Student: The site on Immunity protein 53 from Bradyrhizobium mixes charged side chains with greasy ones, across helices and loops. How can a nanobody cover the nonpolar parts without burying a charge that has no partner?

Target: MGYADADPPYKLQDVGDVLERLERWYAAQCNGDWEHTYGITIETLDNPGWNFKVELRDTYLSGRTFEEVAEPQSSDHRKFFHCRVKDDVFAGACPPDRLGEVISIFLRGAETRSAEQIEKLAR

Starting nanobody: QVQLVESGGRLVQTGGSLRLSCAASGDILKILYVGWFRQAPGKEREFVAAINALDGTTYYADSVAGRFTISRDNAKNTVALQMNSLKPEDTAIYYCAADTMGSGDEIFPYWGQGTQVTVSS

Backbone model:
């Protein structure tokens, strides 16, 4: 198993950024209470694909509207992509190769208030 | 808790350039944005520039767009403001500020002590 790490694929900036950002978000919610009741779930689906959930209750994101992202339904159940917030849960579902995109959508939504306020300041 | 320390402010002539630096310490992994603000005597504090600490997206006030550049050095946990084509109206105390995850209603709860920039004619 001799993969060399000098190959361009080791520039996983986007993927590494996504995971590092998720870890930082999770760590910021850990206050001795939230992480014992709520959390993040990443699981595989039989489609195949991924289910990604974040429980938002008792976080600063509770009650916040996230932009729903959905791609058109297909007769091929292997081609699905949907992200939304309902009942204080961010839920995303996607094909096997798009988990990072779902996580990125969550993280951008988690920053939306800050980004909007900064854009207002810049005008 | 996040601590911010600015440096690099000094006297410079009109048309000159200056680079400010902001060093962050403490809970730096919670930082979402780092911003620069400035306050001239007798005026309200105004936004100058901000950068998303993770993806590098930048924002600029119209008054400085094209002249100032904000950047981040991940290795040093610093954010810089490169100021070019400086004008007397850029004279102010420049503050570094940070926004963190879970900051509530105040998007920049953490502030440095400021560094003086003076642009002479």

Tutor: We can compare variants with their parent, the best design so far. Every structure and binding effect here is computed, not measured. Numbering runs sequentially along each chain, not by an antibody scheme, and substitutions are always in the binder.

Student: Is there any binding benefit from Y33K/Y59L?

Tutor: None, it's a predicted liability. In the parent, Y33 in CDR1 lies against target S114 and I118, and Y59 in CDR2 against I118 and E119. The variant has no reliable pose, but losing two rings around a nonpolar side chain plausibly hurts.

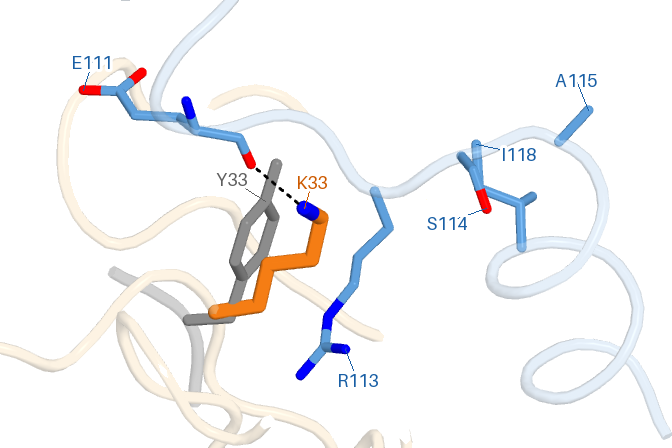
Y33K near target S114 and I118, with the old side chain gray, the new one orange and target residues blue. Only one of the repeated predictions is pictured each time, with dashes for its possible hydrogen bonds; the text goes by what most predictions agree on, which may be fewer bonds.

Student: How does I31L/M101R alter the interaction?

Tutor: It is predicted to be greatly diminished. The backbone of I31 in CDR1 originally hydrogen-bonds to target R24, while M101 in CDR3 rests on target W25 and A28. Arginine may suit that nonpolar patch poorly, though no dependable pose shows it.

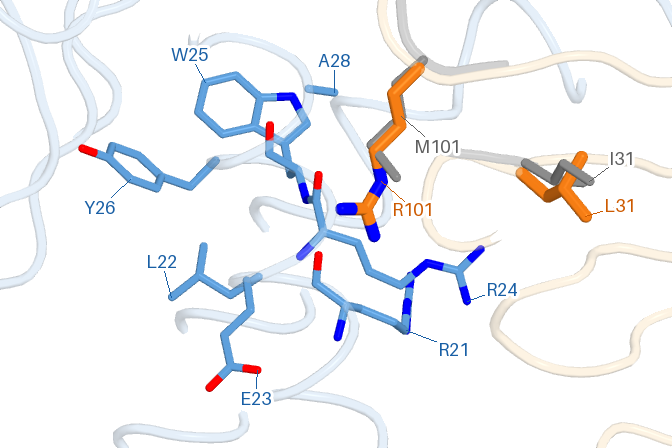
I31L/M101R laid onto the parent's pose, near target R24, W25 and A28.

Student: Does I28L/A50G give better affinity than the parent has?

Tutor: No, far poorer predicted affinity, and the pose is uncertain. I28 in CDR1 only grazes target R24, as A50 in CDR2 does target I118, so the contacts don't explain the loss.

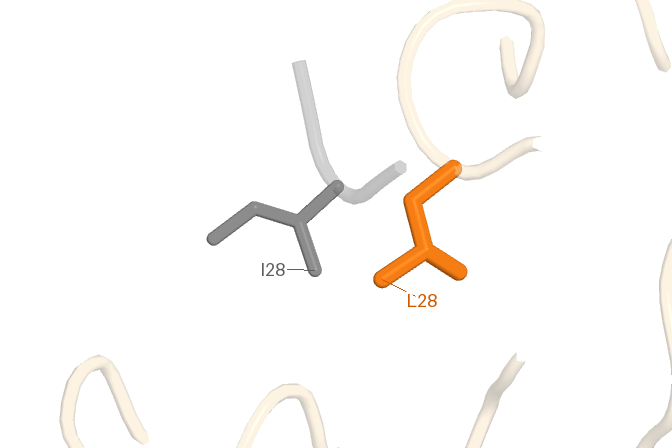
I28L, with no target residue close enough to draw.

Student: What does N52G/G102R do to binding?

Tutor: It strengthens predicted binding, and this variant becomes the parent. Position 102 in CDR3 goes from brushing target Y60 to a backbone-mediated hydrogen bond with target R113. In CDR2, position 52 gives up its hydrogen bond to target E111, and L54 leaves target R24. The new bond may outweigh those losses, but neither substitution is tested alone.

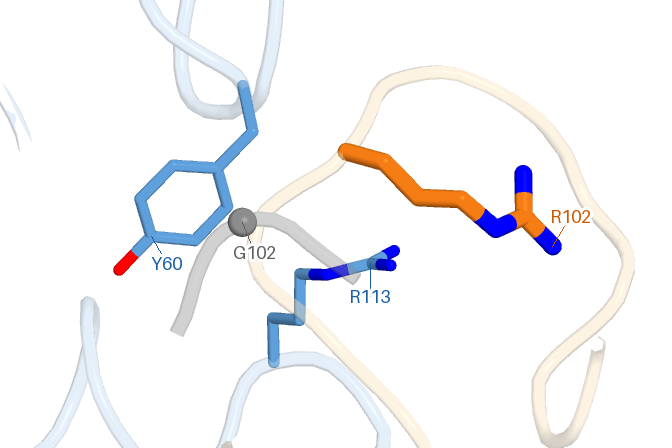
G102R beside target Y60 and R113.

Student: Any benefit from R102G/I107L?

Tutor: No, the model makes it a liability. Restoring glycine removes the bond to target R113, and binder residue 107 in CDR3 moves from target S114 and Q117 to R113 and L121. Binder D99 also loses its hydrogen bond to target S114, so the cost may be spread along the loop.

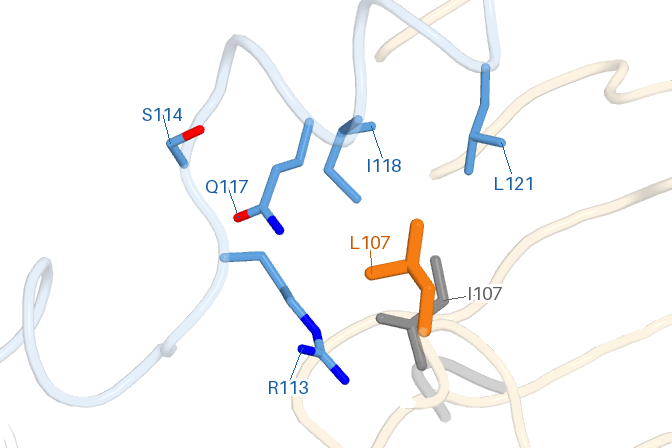
I107L among target R113, S114, Q117 and L121.

Student: How does L54F/F108Q change the interaction?

Tutor: The computed interaction is diminished. F54 reaches target R21 and R24 as well as E111, but Q108 in CDR3 gives up the phenylalanine's hold on target I118. The pose shifts, and framework F47 leaves target L121 and A122. Lost nonpolar contact is a likely cost.

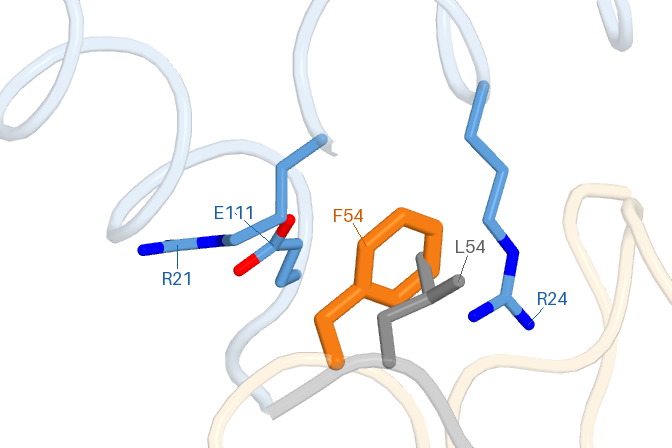
L54F near target R21, R24 and E111.

Student: Does T58D/D99Y improve on the parent's affinity?

Tutor: No, predicted affinity is much poorer. Position 58 in CDR2 makes no lasting contact either way. The parent's D99 forms a salt bridge with target R113 and a hydrogen bond to S114. Tyrosine lies against target S114, Q117 and I118 and hydrogen-bonds to Q117, but that apparently cannot replace the charge pair. Binder R102 loses its bond to R113 too.

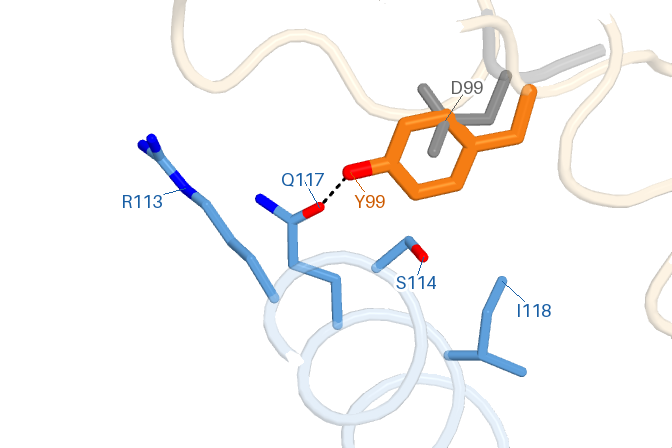
D99Y among target R113, S114, Q117 and I118.

Student: What does D99L/M101F do?

Tutor: It weakens modelled binding and shifts the pose. F101 covers the same target residues as methionine, W25, A28 and Y60, whereas L99 just brushes target L121. Suspicion falls on the missing salt bridge, although the ring could contribute.

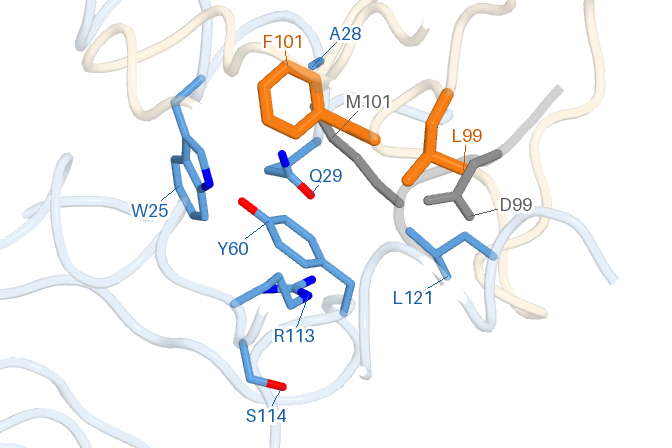
D99L/M101F near target W25, A28, Y60, R113 and L121.

Student: Is anything gained from Y59W/T100Y?

Tutor: No, it is expected to be a liability. W59 adds contact with target A115 and a hydrogen bond to E119. In CDR3, however, Y100 loses threonine's backbone-mediated bond to target R113, R102 loses its own, and M101 leaves target W25. A new salt bridge from binder D105 to R113 seems not to compensate.

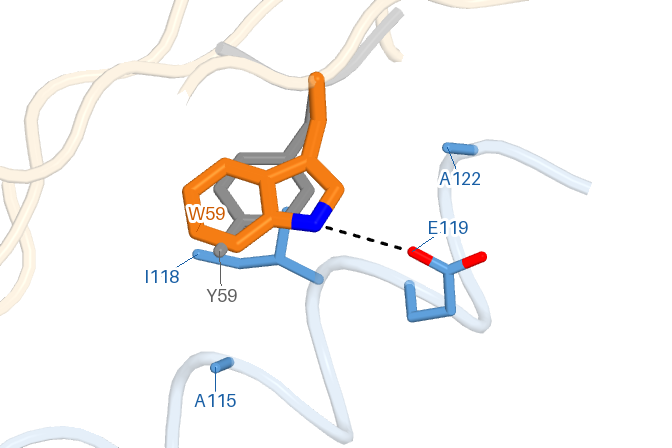
Y59W beside target A115, I118 and E119.

Student: How is the interaction altered by Y33E/D99F?

Tutor: It is sharply diminished in the prediction, with no trustworthy pose. The pair removes the ring lying on target T112, S114 and I118, along with the aspartate paired with R113. Glutamate near target E111 could add repulsion.

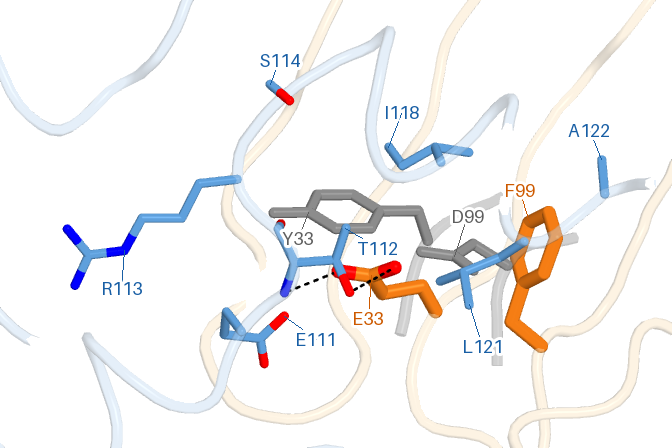
Y33E/D99F near target E111, R113, S114 and I118.

Student: Is affinity better with L32I/R102P?

Tutor: No, it is predicted to be far poorer, and no pose is convincing. In the parent, L32 in CDR1 and R102 both engage target R113. Proline has no backbone NH and restricts the loop, while isoleucine branches nearer the backbone, so either might disturb that arrangement.

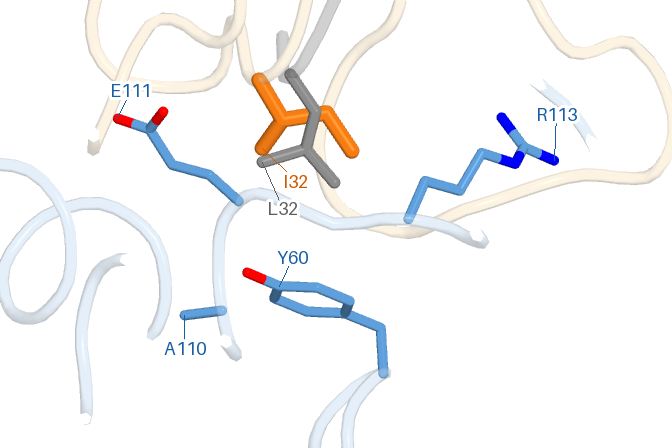
L32I near target Y60, E111 and R113.

Student: What is the effect of Y59N/D105P?

Tutor: It weakens predicted binding. The smaller N59 keeps target I118 but loses E119. Position 105 only skims target Q117 to begin with, yet proline there may reshape CDR3, since R102 loses its bond to target R113.

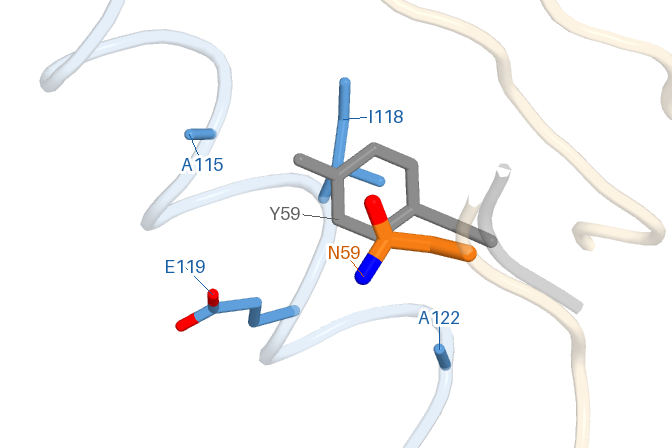
Y59N near target I118 and E119.

Student: Any binding benefit from L32F/Y33F?

Tutor: None, it's a computed liability. The pose shifts, with F32 moving from target R113 to Y60 and E111, and F33 trading T112 and S114 for E111 and R113. CDR2 gains contacts, including a salt bridge from D55 to target R21, but R102 loses its bond to R113. Extra bulk or the missing hydroxyl could be responsible.

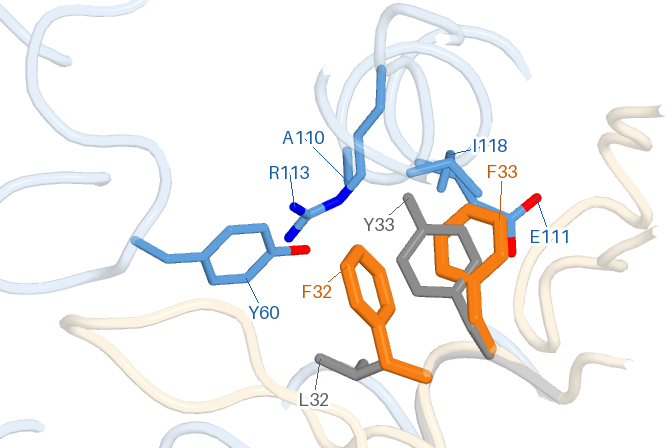
L32F/Y33F near target Y60, E111 and R113, with the old binder laid onto the new pose.

Student: How does I28T/D55V affect the interaction?

Tutor: The predicted interaction is enhanced, and this variant becomes the parent. T28 merely grazes target R24. In CDR2, D55 sits close to the like charge of target E111, whereas valine nestles against L12, L107, R108 and E111 and makes a backbone hydrogen bond to E111. Binder A53 also bonds to E111, and L54 gains target W25 and A110. Exchanging repulsion for nonpolar contact is the likely explanation, though valine isn't tested alone.

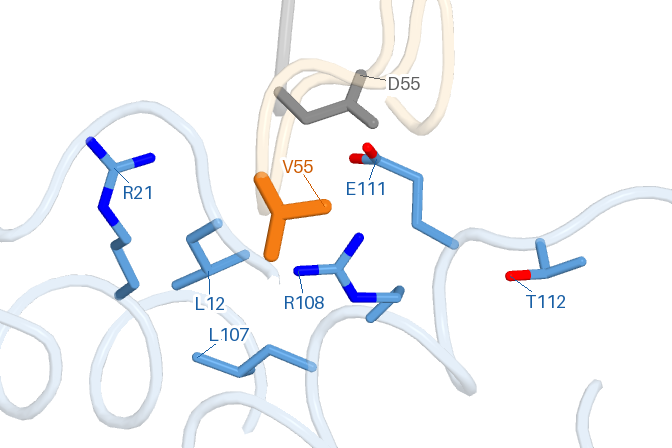
D55V among target L12, L107, R108 and E111.

Student: Does L54Q/D99I bring better affinity?

Tutor: No, much poorer modelled affinity. Q54 keeps a backbone bond to target E111, but loses the one to R21 and leucine's packing against W25, A110 and E111. I99 exchanges the salt bridge with target R113 for contact with I118. Each side chain seems mismatched, one too polar and the other uncharged.

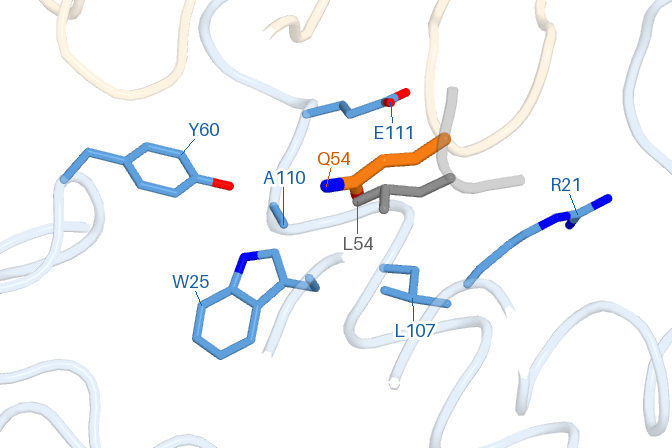
L54Q near target R21, W25, A110 and E111.

Student: What does L29I/G52A do to binding?

Tutor: It weakens binding in the model. I29 in CDR1 settles against target A27 and A28 and gains a backbone bond to R24. Position 52 hardly touches target E111 either way, but binder A53, G56 and T57 all lose their backbone bonds to it. Glycine may permit a loop shape that alanine disfavors.

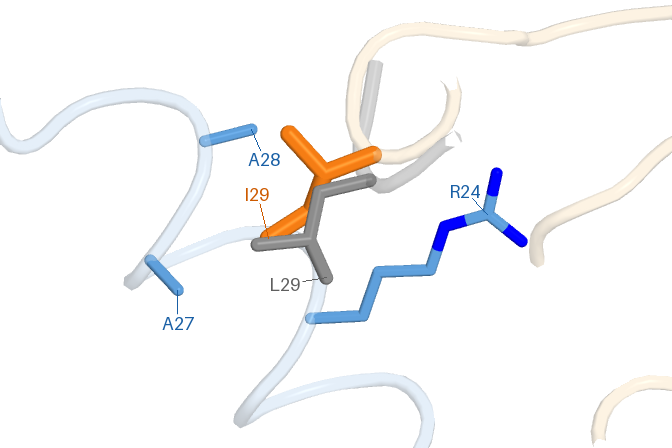
L29I beside target R24, A27 and A28.

Student: Which design comes out best?

Tutor: The one carrying I28T/N52G/D55V/G102R. It is predicted to bind far better than the start, with a confidently modelled interface.

Final nanobody: QVQLVESGGRLVQTGGSLRLSCAASGDTLKILYVGWFRQAPGKEREFVAAIGALVGTTYYADSVAGRFTISRDNAKNTVALQMNSLKPEDTAIYYCAADTMRSGDEIFPYWGQGTQVTVSS

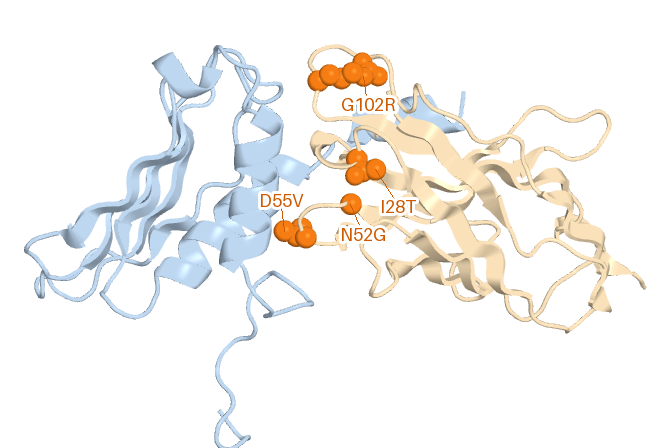
The final complex, with the target pale blue, the binder pale orange and side chains that differ from the start as orange spheres.

Student: So what does this target want from a binder?

Tutor: The predictions favor a CDR2 whose backbone, from A53 to T57, hydrogen-bonds to target E111, with glycine at 52 and nonpolar side chains at 54 and 55. They favor aspartate at 99 to pair with target R113, and arginine at 102, though its role is less clear. Binder L32 and M101 cover target Y60, and M101 also covers W25 and A28. Aromatic rings do much of the rest, with Y33 on target E111 and R113, Y59 on I118, and F37, F47 and F108 on L121.

The predictions discourage a negative charge beside target E111, greasy replacements for binder D99, charges at binder positions 33 and 101, and proline at 102 or 105. Because the substitutions come in pairs, each of these preferences is an inference.